Side-chain swaps in a minibinder against bacterial guanine deaminase

The target, bacterial guanine deaminase: MSLWDVWCYFLVAKGNGSMDFIKRTIELAKENVEEGGRPFACVIAKDGKILAEAANQVAQTHDPTAHAEMLAIRKVSQILQSEHFTGCEFFILAHPCPMCLAAMYYCSPDRVTFITTRDDYASHYVDDRKYFTLLNFYEEIGKPWQDRKMPMCHHPDPQGIEVYKLWKKRNSS

The starting design, a 66-residue minibinder: MQSRAELRAELERAQEAFARVLSRDERERFQFIREQIARLDLDRDDYRFLIALARMQTRQVRARNQ

The two are predicted to dock like this:
């Protein structure tokens, strides 16, 4: 148990509506499974109210980025008209994958509450990705690009730098 | 019976004492927690709980640090 667990438990428990948001997140994931989707959901709340909610839609849409967190983020950004989610809290069924974790860092939310761990769902999960697994995807993403299993090639071109100069010029006045 | 204002002041002192025994990284993370607690509307039992928690964890961290 980490030094912070009891402080974070207190914050969630005293948060306006937090237990309802946890329950709603579980309900969404269950409903999605009943409809043929994957067992993941996300609720984003602010000031004791749900701003947006979503379930994983990858199976339904064939969009590999249609994770519950990604869909909820896109909804909230439109509601807030902001890339900064100040005052928002995420409630998610499972500890996030690297894509969703990084996306949440860009949002700068006040807190992320996850209900289950990777260990909790590992025995229920079947890996089917070419370049990583559930158990190693943080390690794989963290590698220097030269060492990644997914081939990446740097092909420099000076005209690429000119794009940044244009952007700076248009934003300097 | 202590007022909420007296308990708030006591909590602030307990949190500061706790922060002093933390590493730099731990203090930074605790500061975010402190800011969130400060925004809550706490009753007297909440304050007493958090004061006890801060004091207990201060003892735990001191023992960890030897």
């Amino acid at each position: 148990m980490s030094l912070w667990d009891v402080w974070c438990y207190f914050l969630v428990a005293k948060g306006n509506g937090s237990m309802d948001f946890i329950k709603r997140t579980i309900e969404l994931a269950k409903e999605n499974v009943e409809e043929g989707g994957r067992p993941f959901a996300c609720v984003i709340a602010k000031d004791g109210k749900i701003l947006a909610e979503a379930a994983n839609q990858v199976a339904q849409t064939h969009d590999p980025t249609a994770h519950a967190e990604m869909l909820a983020i896109r909804k909230v950004s439109q509601i807030l008209q902001s890339e900064h989610f100040t005052g928002c809290e995420f409630f998610i069924l499972a500890h996030p994958c690297p894509m969703c974790l990084a996306a949440m860092y860009y949002c700068s939310p006040d807190r992320v509450t996850f209900i289950t761990t990777r260990d909790d769902y590992a025995s229920h999960y079947v890996d089917d990705r070419k370049y990583f697994t559930l158990l190693n995807f943080y390690e794989e993403i963290g590698k220097p690009w030269q060492d990644r299993k997914m081939p990446m090639c740097h092909h420099p071109d000076p005209q690429g730098i000119e794009v940044y100069k244009l952007w700076k010029k248009r934003n300097s006045s | 019976m202590q007022s909420r204002a007296e308990l708030r002041a006591e909590l602030e002192r307990a949190q500061e004492a706790f922060a002093r025994v933390l590493s730099r990284d731990e203090r930074e993370r605790f500061q975010f927690i402190r800011e969130q607690i400060a925004r809550l509307d706490l009753d007297r039992d909440d304050y007493r709980f958090l004061i006890a928690l801060a004091r207990m964890q201060t003892r735990q961290v001191r023992a960890r640090n030897q």

The site was a largely hydrophobic helix near the target's N-terminus, presenting W4, V6, W7, F10, L11 and K14, with L3 just before it and D110 and R111 alongside. The three-helix binder surrounded target W7 with F18, F30, I33, I37, L50, L53, A54 and Q57. At the edges, binder Q36 and R39 reached target D110, and binder D46 paired with target K14. All structures and binding outcomes here were computed, not measured. Each trial was made on the baseline, the best design up to that point.

Trial 1 was E26R, and the prediction suggested much poorer binding. The glutamate, on the binder's second helix, had rested against target W4. The variant could not be placed reliably, leaving no contacts to compare. A long, positive side chain may have been unwelcome one turn from binder R29.

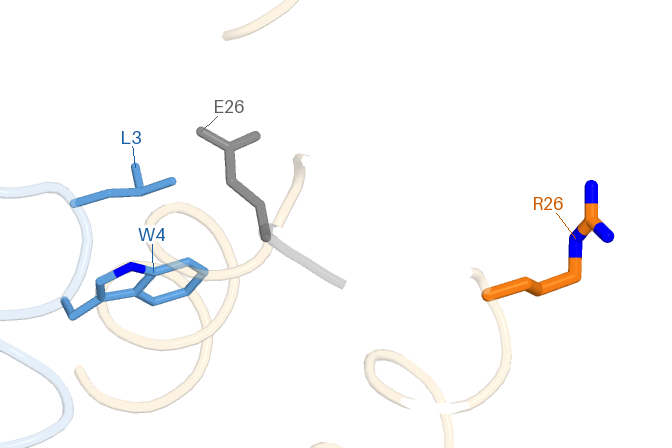
E26R near target L3 and W4, overlaid on the earlier pose, with the old side chain gray, the new one orange and target residues blue. Only one of the repeated predictions is pictured each time, with dashes for its possible hydrogen bonds; the text goes by what most predictions agree on, which may be fewer bonds.

In trial 2, the predicted effect of E26I/I37L was to weaken binding greatly. Binder E26 had touched target W4, and I37, further along the same helix, had lain against target W7 and L11. No dependable pose emerged. Both swaps moved a branch point in the side chain, which can upset close packing, but neither could be blamed individually.

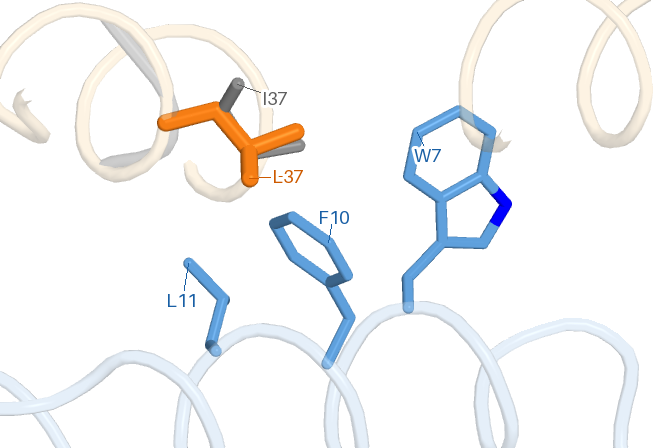
I37L with target W7, F10 and L11, overlaid on the earlier pose.

Relative to the baseline, D46W/F49K in trial 3 sharply weakened the modelled association. On the binder's third helix, W46 lay against target F10 and K14 but could not make the aspartate's salt bridge to K14. Binder F49 had covered target V6 and F10, whereas the lysine found no lasting partner. Losing either the charge pair or the aromatic cover could have been costly.

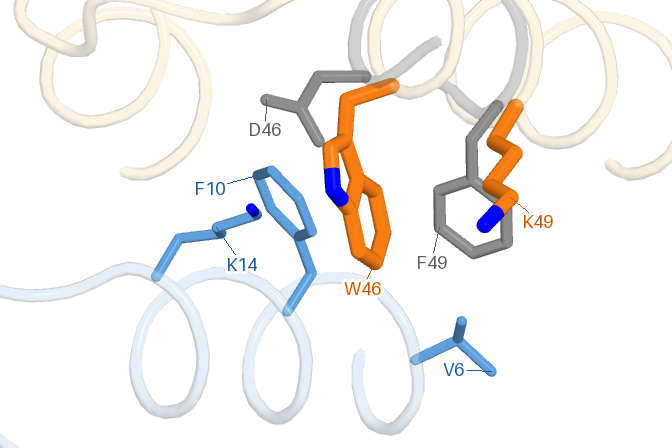
D46W and F49K with target V6, F10 and K14.

Trial 4 set L53H against the baseline, and its predicted binding was superior. The histidine, on the third helix, touched target V6 and W7 just as the leucine had. Elsewhere, binder L11 and Q15 reached target W7, binder L40 moved from target F10 to L11, and binder L42 and Q57 lost packing on target F10 and L3, respectively. I would infer that the flat, more polar ring let the binder settle differently around the tryptophan. L53H was carried forward in the new baseline.

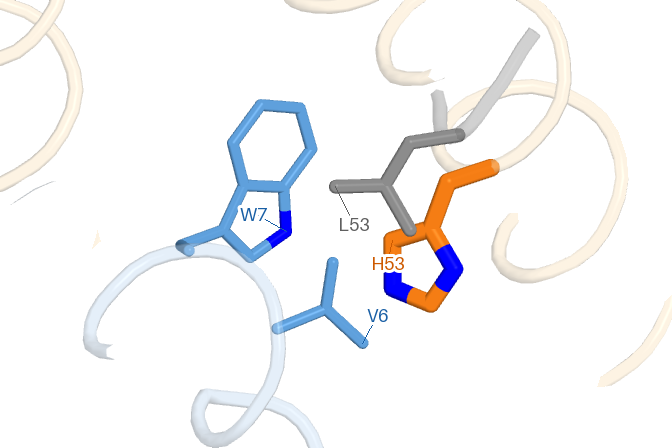
L53H with target V6 and W7.

For A54W in trial 5, the calculation pointed to far poorer binding. The alanine's methyl group, on the third helix, had sat directly against target W7, and the variant gave no trustworthy complex. Most likely a second indole needed the space that the target's tryptophan occupied.

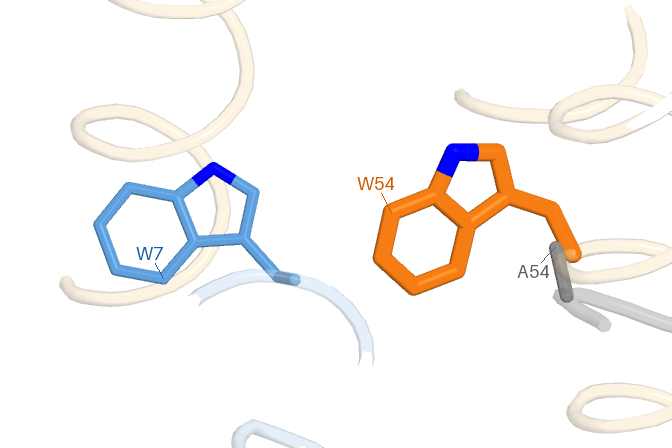
A54W with target W7.

What R44E/H53L did in trial 6 was reduce predicted binding. Binder position 44, early in the third helix, made no consistent target contact with either charge. The restored leucine still touched target V6 and W7, but binder L11 and Q15 let go of W7, and binder L40 left target L11. That undid the contacts gained in trial 4 and fitted a preference for histidine, although the charge reversal may also have contributed.

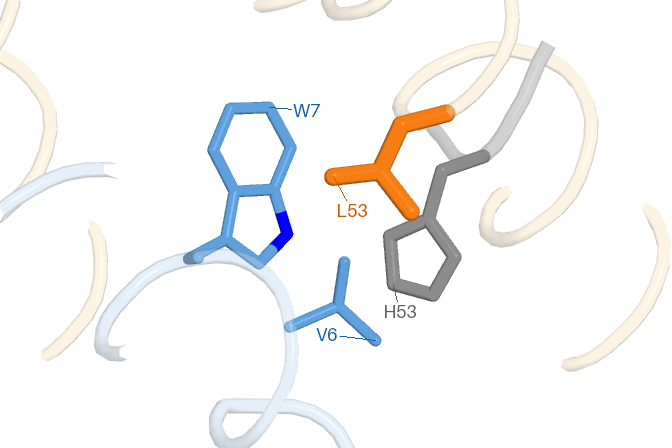
H53L with target V6 and W7.

Compared with the baseline, R29N in trial 7 was predicted to weaken the association severely. The asparagine, on the second helix, kept the arginine's contact with target W4. Further along, however, binder Q36 lost its hydrogen bonds to target D110 and R111, and binder R39 lost its salt bridge to D110. The arginine may have helped hold the whole helix in position.

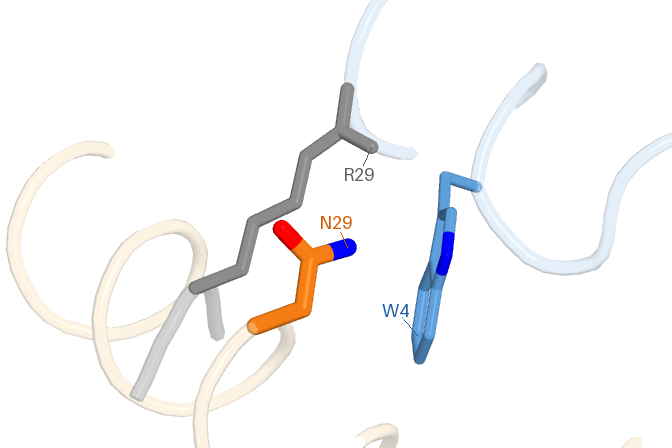
R29N with target W4.

The L11W/L40Y variant of trial 8 came out far inferior in modelled binding. Binder W11, on the first helix, still touched target W7, but binder Q15 no longer did. In the loop after the second helix, the tyrosine kept target K14 and exchanged target L11 for G15, while binder I37 and L42 picked up target F10. The added bulk seemed to reseat the binder, though the two swaps could not be separated.

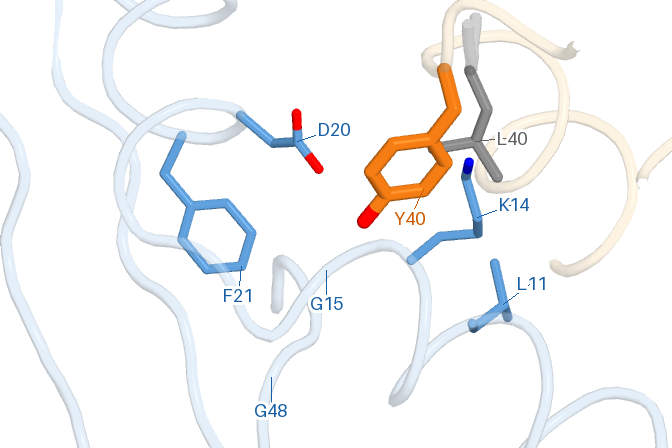
L40Y with target L11, K14, G15, D20, F21 and G48, the old binder overlaid on the new pose.

Modelling E26A in trial 9 suggested essentially unchanged binding. Alanine still touched target W4, and the only loss was binder F18's contact with that same tryptophan. The carboxylate was evidently dispensable, so the result with E26R probably reflected what arginine brought more than what it displaced. The baseline kept its glutamate.

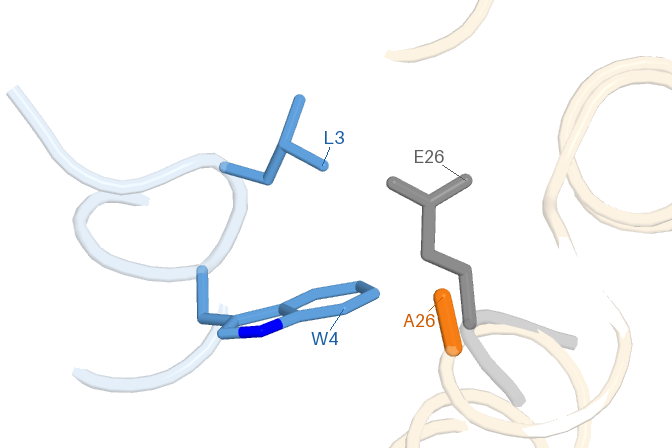
E26A with target L3 and W4.

In trial 10, R64K left predicted binding about where it was. The arginine, near the binder's C-terminus, had only grazed target L3, and the lysine made no persistent contact. Binder F18 again slipped off target W4 at no apparent cost. A conservative swap on the fringe had little to alter, and it was not kept.

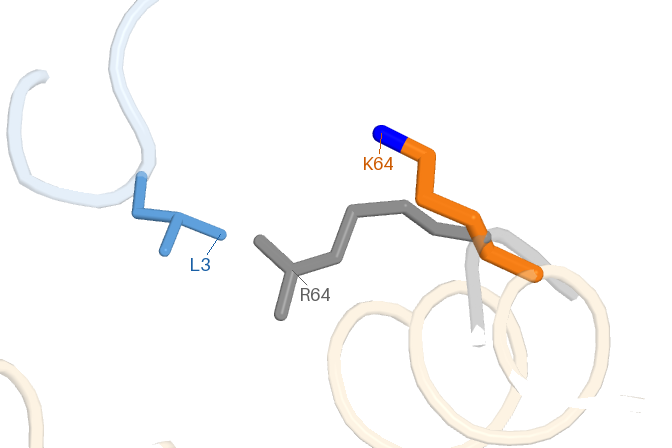
R64K with target L3.

Against the baseline, L40I in trial 11 greatly weakened the computed association. Isoleucine touched target L11 and K14 just as leucine had, and the one lost contact, binder F18 with target W4, had also vanished in harmless swaps. The contacts therefore did not explain the result. Possibly a side chain branched next to the backbone suited this binder loop poorly.

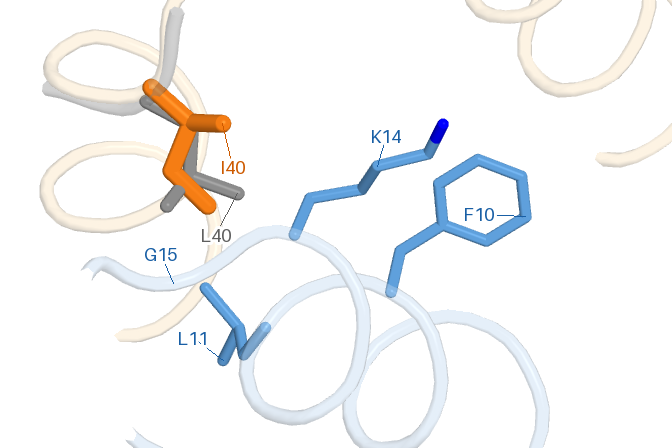
L40I with target F10, L11, K14 and G15.

When I37A was compared with the baseline in trial 12, its predicted binding was far inferior. The isoleucine had spanned target W7 and L11, and without it no convincing pose was found. Trimming it to a methyl group presumably left a hollow in the hydrophobic center of the interface.

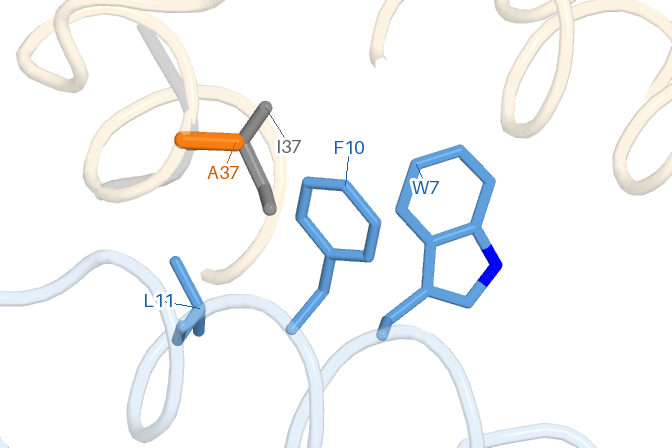
I37A with target W7, F10 and L11.

Trial 13 was Q36H, for which the model indicated much poorer binding. The glutamine had touched target L11 and D110 and hydrogen-bonded to both the D110 backbone and R111. Histidine kept only the L11 contact. A flexible amide can donate and accept hydrogen bonds at once, and the stiffer ring apparently could not meet the same partners.

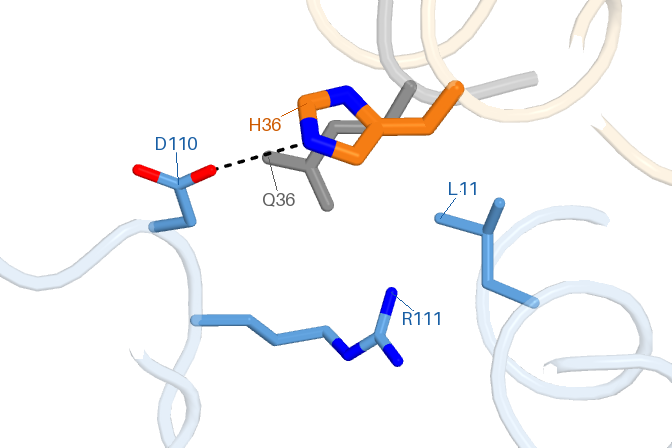
Q36H with target L11, D110 and R111.

The expected effect of D43N in trial 14 was to leave binding much as it was. Aspartate and asparagine alike only brushed target K14 from the binder's loop, and no other contact changed. This charge seemed to matter little, perhaps because binder D46 already paired with the lysine. The baseline stayed the same.

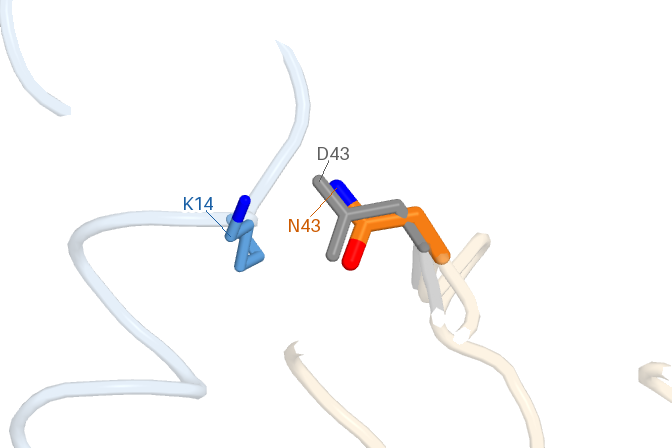
D43N with target K14.

Relative to the baseline, F30Y in trial 15 was predicted to weaken the association drastically. The phenylalanine, on the second helix, had contacted both target W4 and W7, and the tyrosine variant had no reliable placement. The only addition was a hydroxyl, which may have found neither room nor a hydrogen-bond partner in such a hydrophobic spot.

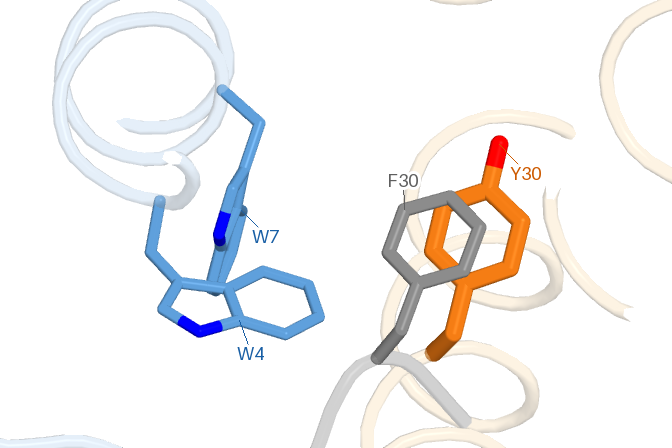
F30Y with target W4 and W7.

Trial 16 set Q36I/F49Y against the baseline, and its computed binding was much inferior. The pose was too uncertain to read. Isoleucine could not supply the glutamine's hydrogen bonds to target D110 and R111, and tyrosine added a hydroxyl to a ring that had lain on target F10. Trial 13 made position 36 a reasonable suspect, without clearing F49Y.

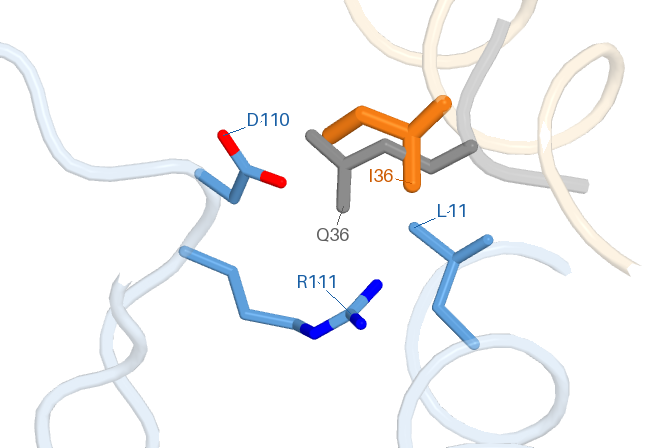
Q36I with target L11, D110 and R111.

With R29M in trial 17, the prediction suggested far poorer binding. Methionine still lay on target W4, and binder E26 gained target L3, but binder Q36 again lost its hydrogen bonds to target D110 and R111. A long nonpolar chain and a short polar one had now had similar effects, implying that arginine's charged tip or full reach mattered beyond simply touching W4.

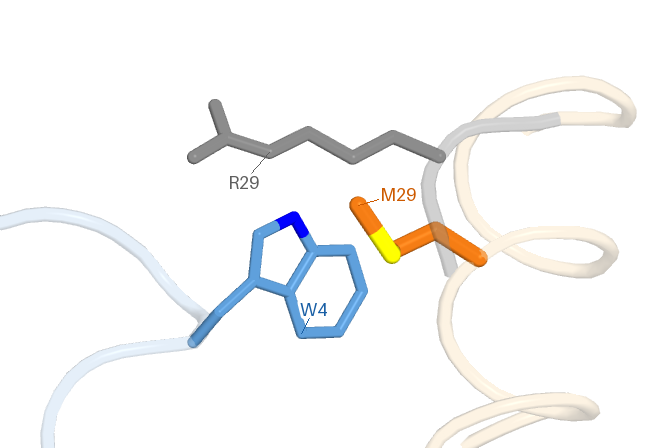
R29M with target W4.

In trial 18, what E26L/Q57W did to predicted binding was weaken it greatly. Binder E26 had touched target W4, while Q57, on the third helix, had hydrogen-bonded to target W7 and the backbone of L3. No credible complex was obtained. A bulky indole seemed unlikely to reproduce both bonds, but the leucine's share was unknown.

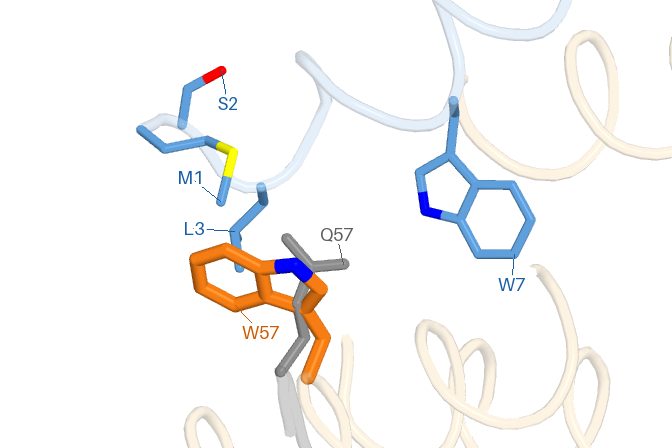
Q57W with target M1, S2, L3 and W7.

Compared with the baseline, E26Q/I33M in trial 19 strengthened the modelled association. Glutamine kept the contact with target W4. Binder I33 had touched target W4 and W7, and methionine extended this to C8 and L11. Meanwhile binder F18 shifted from target W4 to L3, and binder Q36 left target L11. The longer, unbranched side chain plausibly fitted along the target helix more fully, though neither swap was tested alone. Both were carried forward.

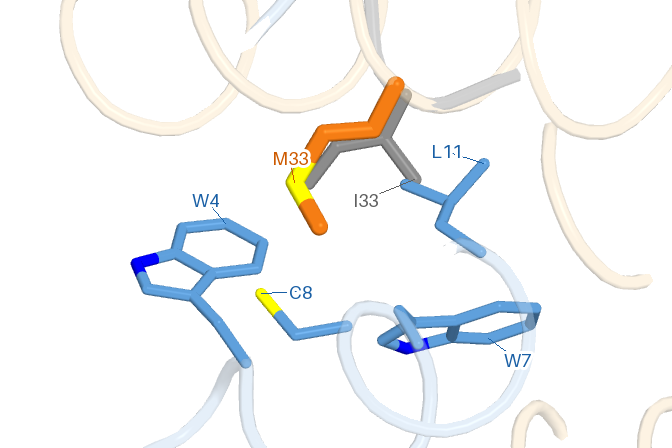
I33M with target W4, W7, C8 and L11.

The best design overall thus carried E26Q/I33M/L53H. It had a confidently modelled interface and was predicted to bind far better than the start.

Its sequence: MQSRAELRAELERAQEAFARVLSRDQRERFQFMREQIARLDLDRDDYRFLIAHARMQTRQVRARNQ

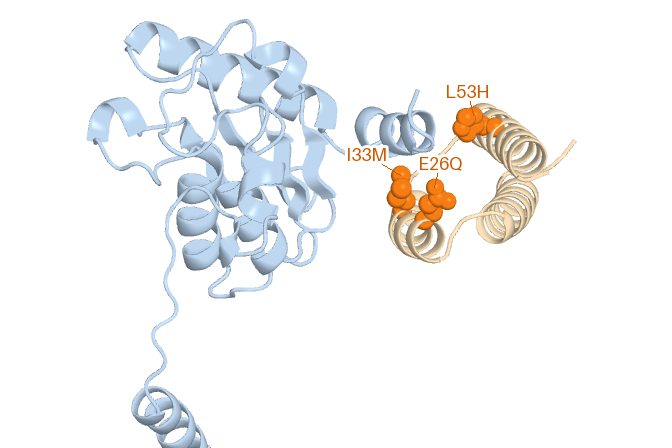
The final complex, with the target pale blue, the binder pale orange and side chains that differ from the start as orange spheres.

The predictions favored a close, mostly hydrophobic fit around target W7 and its neighbors W4, F10 and L11. On the binder, that meant phenylalanine at 30, isoleucine at 37, leucine at 40 and a small residue at 54, with L50 and F49 covering target F10. Histidine was preferred to leucine at 53, and methionine at 33 was favored in combination with glutamine at 26.

At the rim, they favored glutamine at binder position 36 for hydrogen bonds to target D110 and R111, and arginine at 29 beside target W4. Binder D46 and Q57 also looked worth keeping for their polar bonds, though they were only changed in double swaps. Positions 43 and 64 tolerated conservative changes, and 26 accepted alanine but not arginine. The things to avoid were bulk at 54, a hydroxyl at 30, a shortened side chain at 37, isoleucine at 40, and swaps that cost Q36 its hydrogen bonds.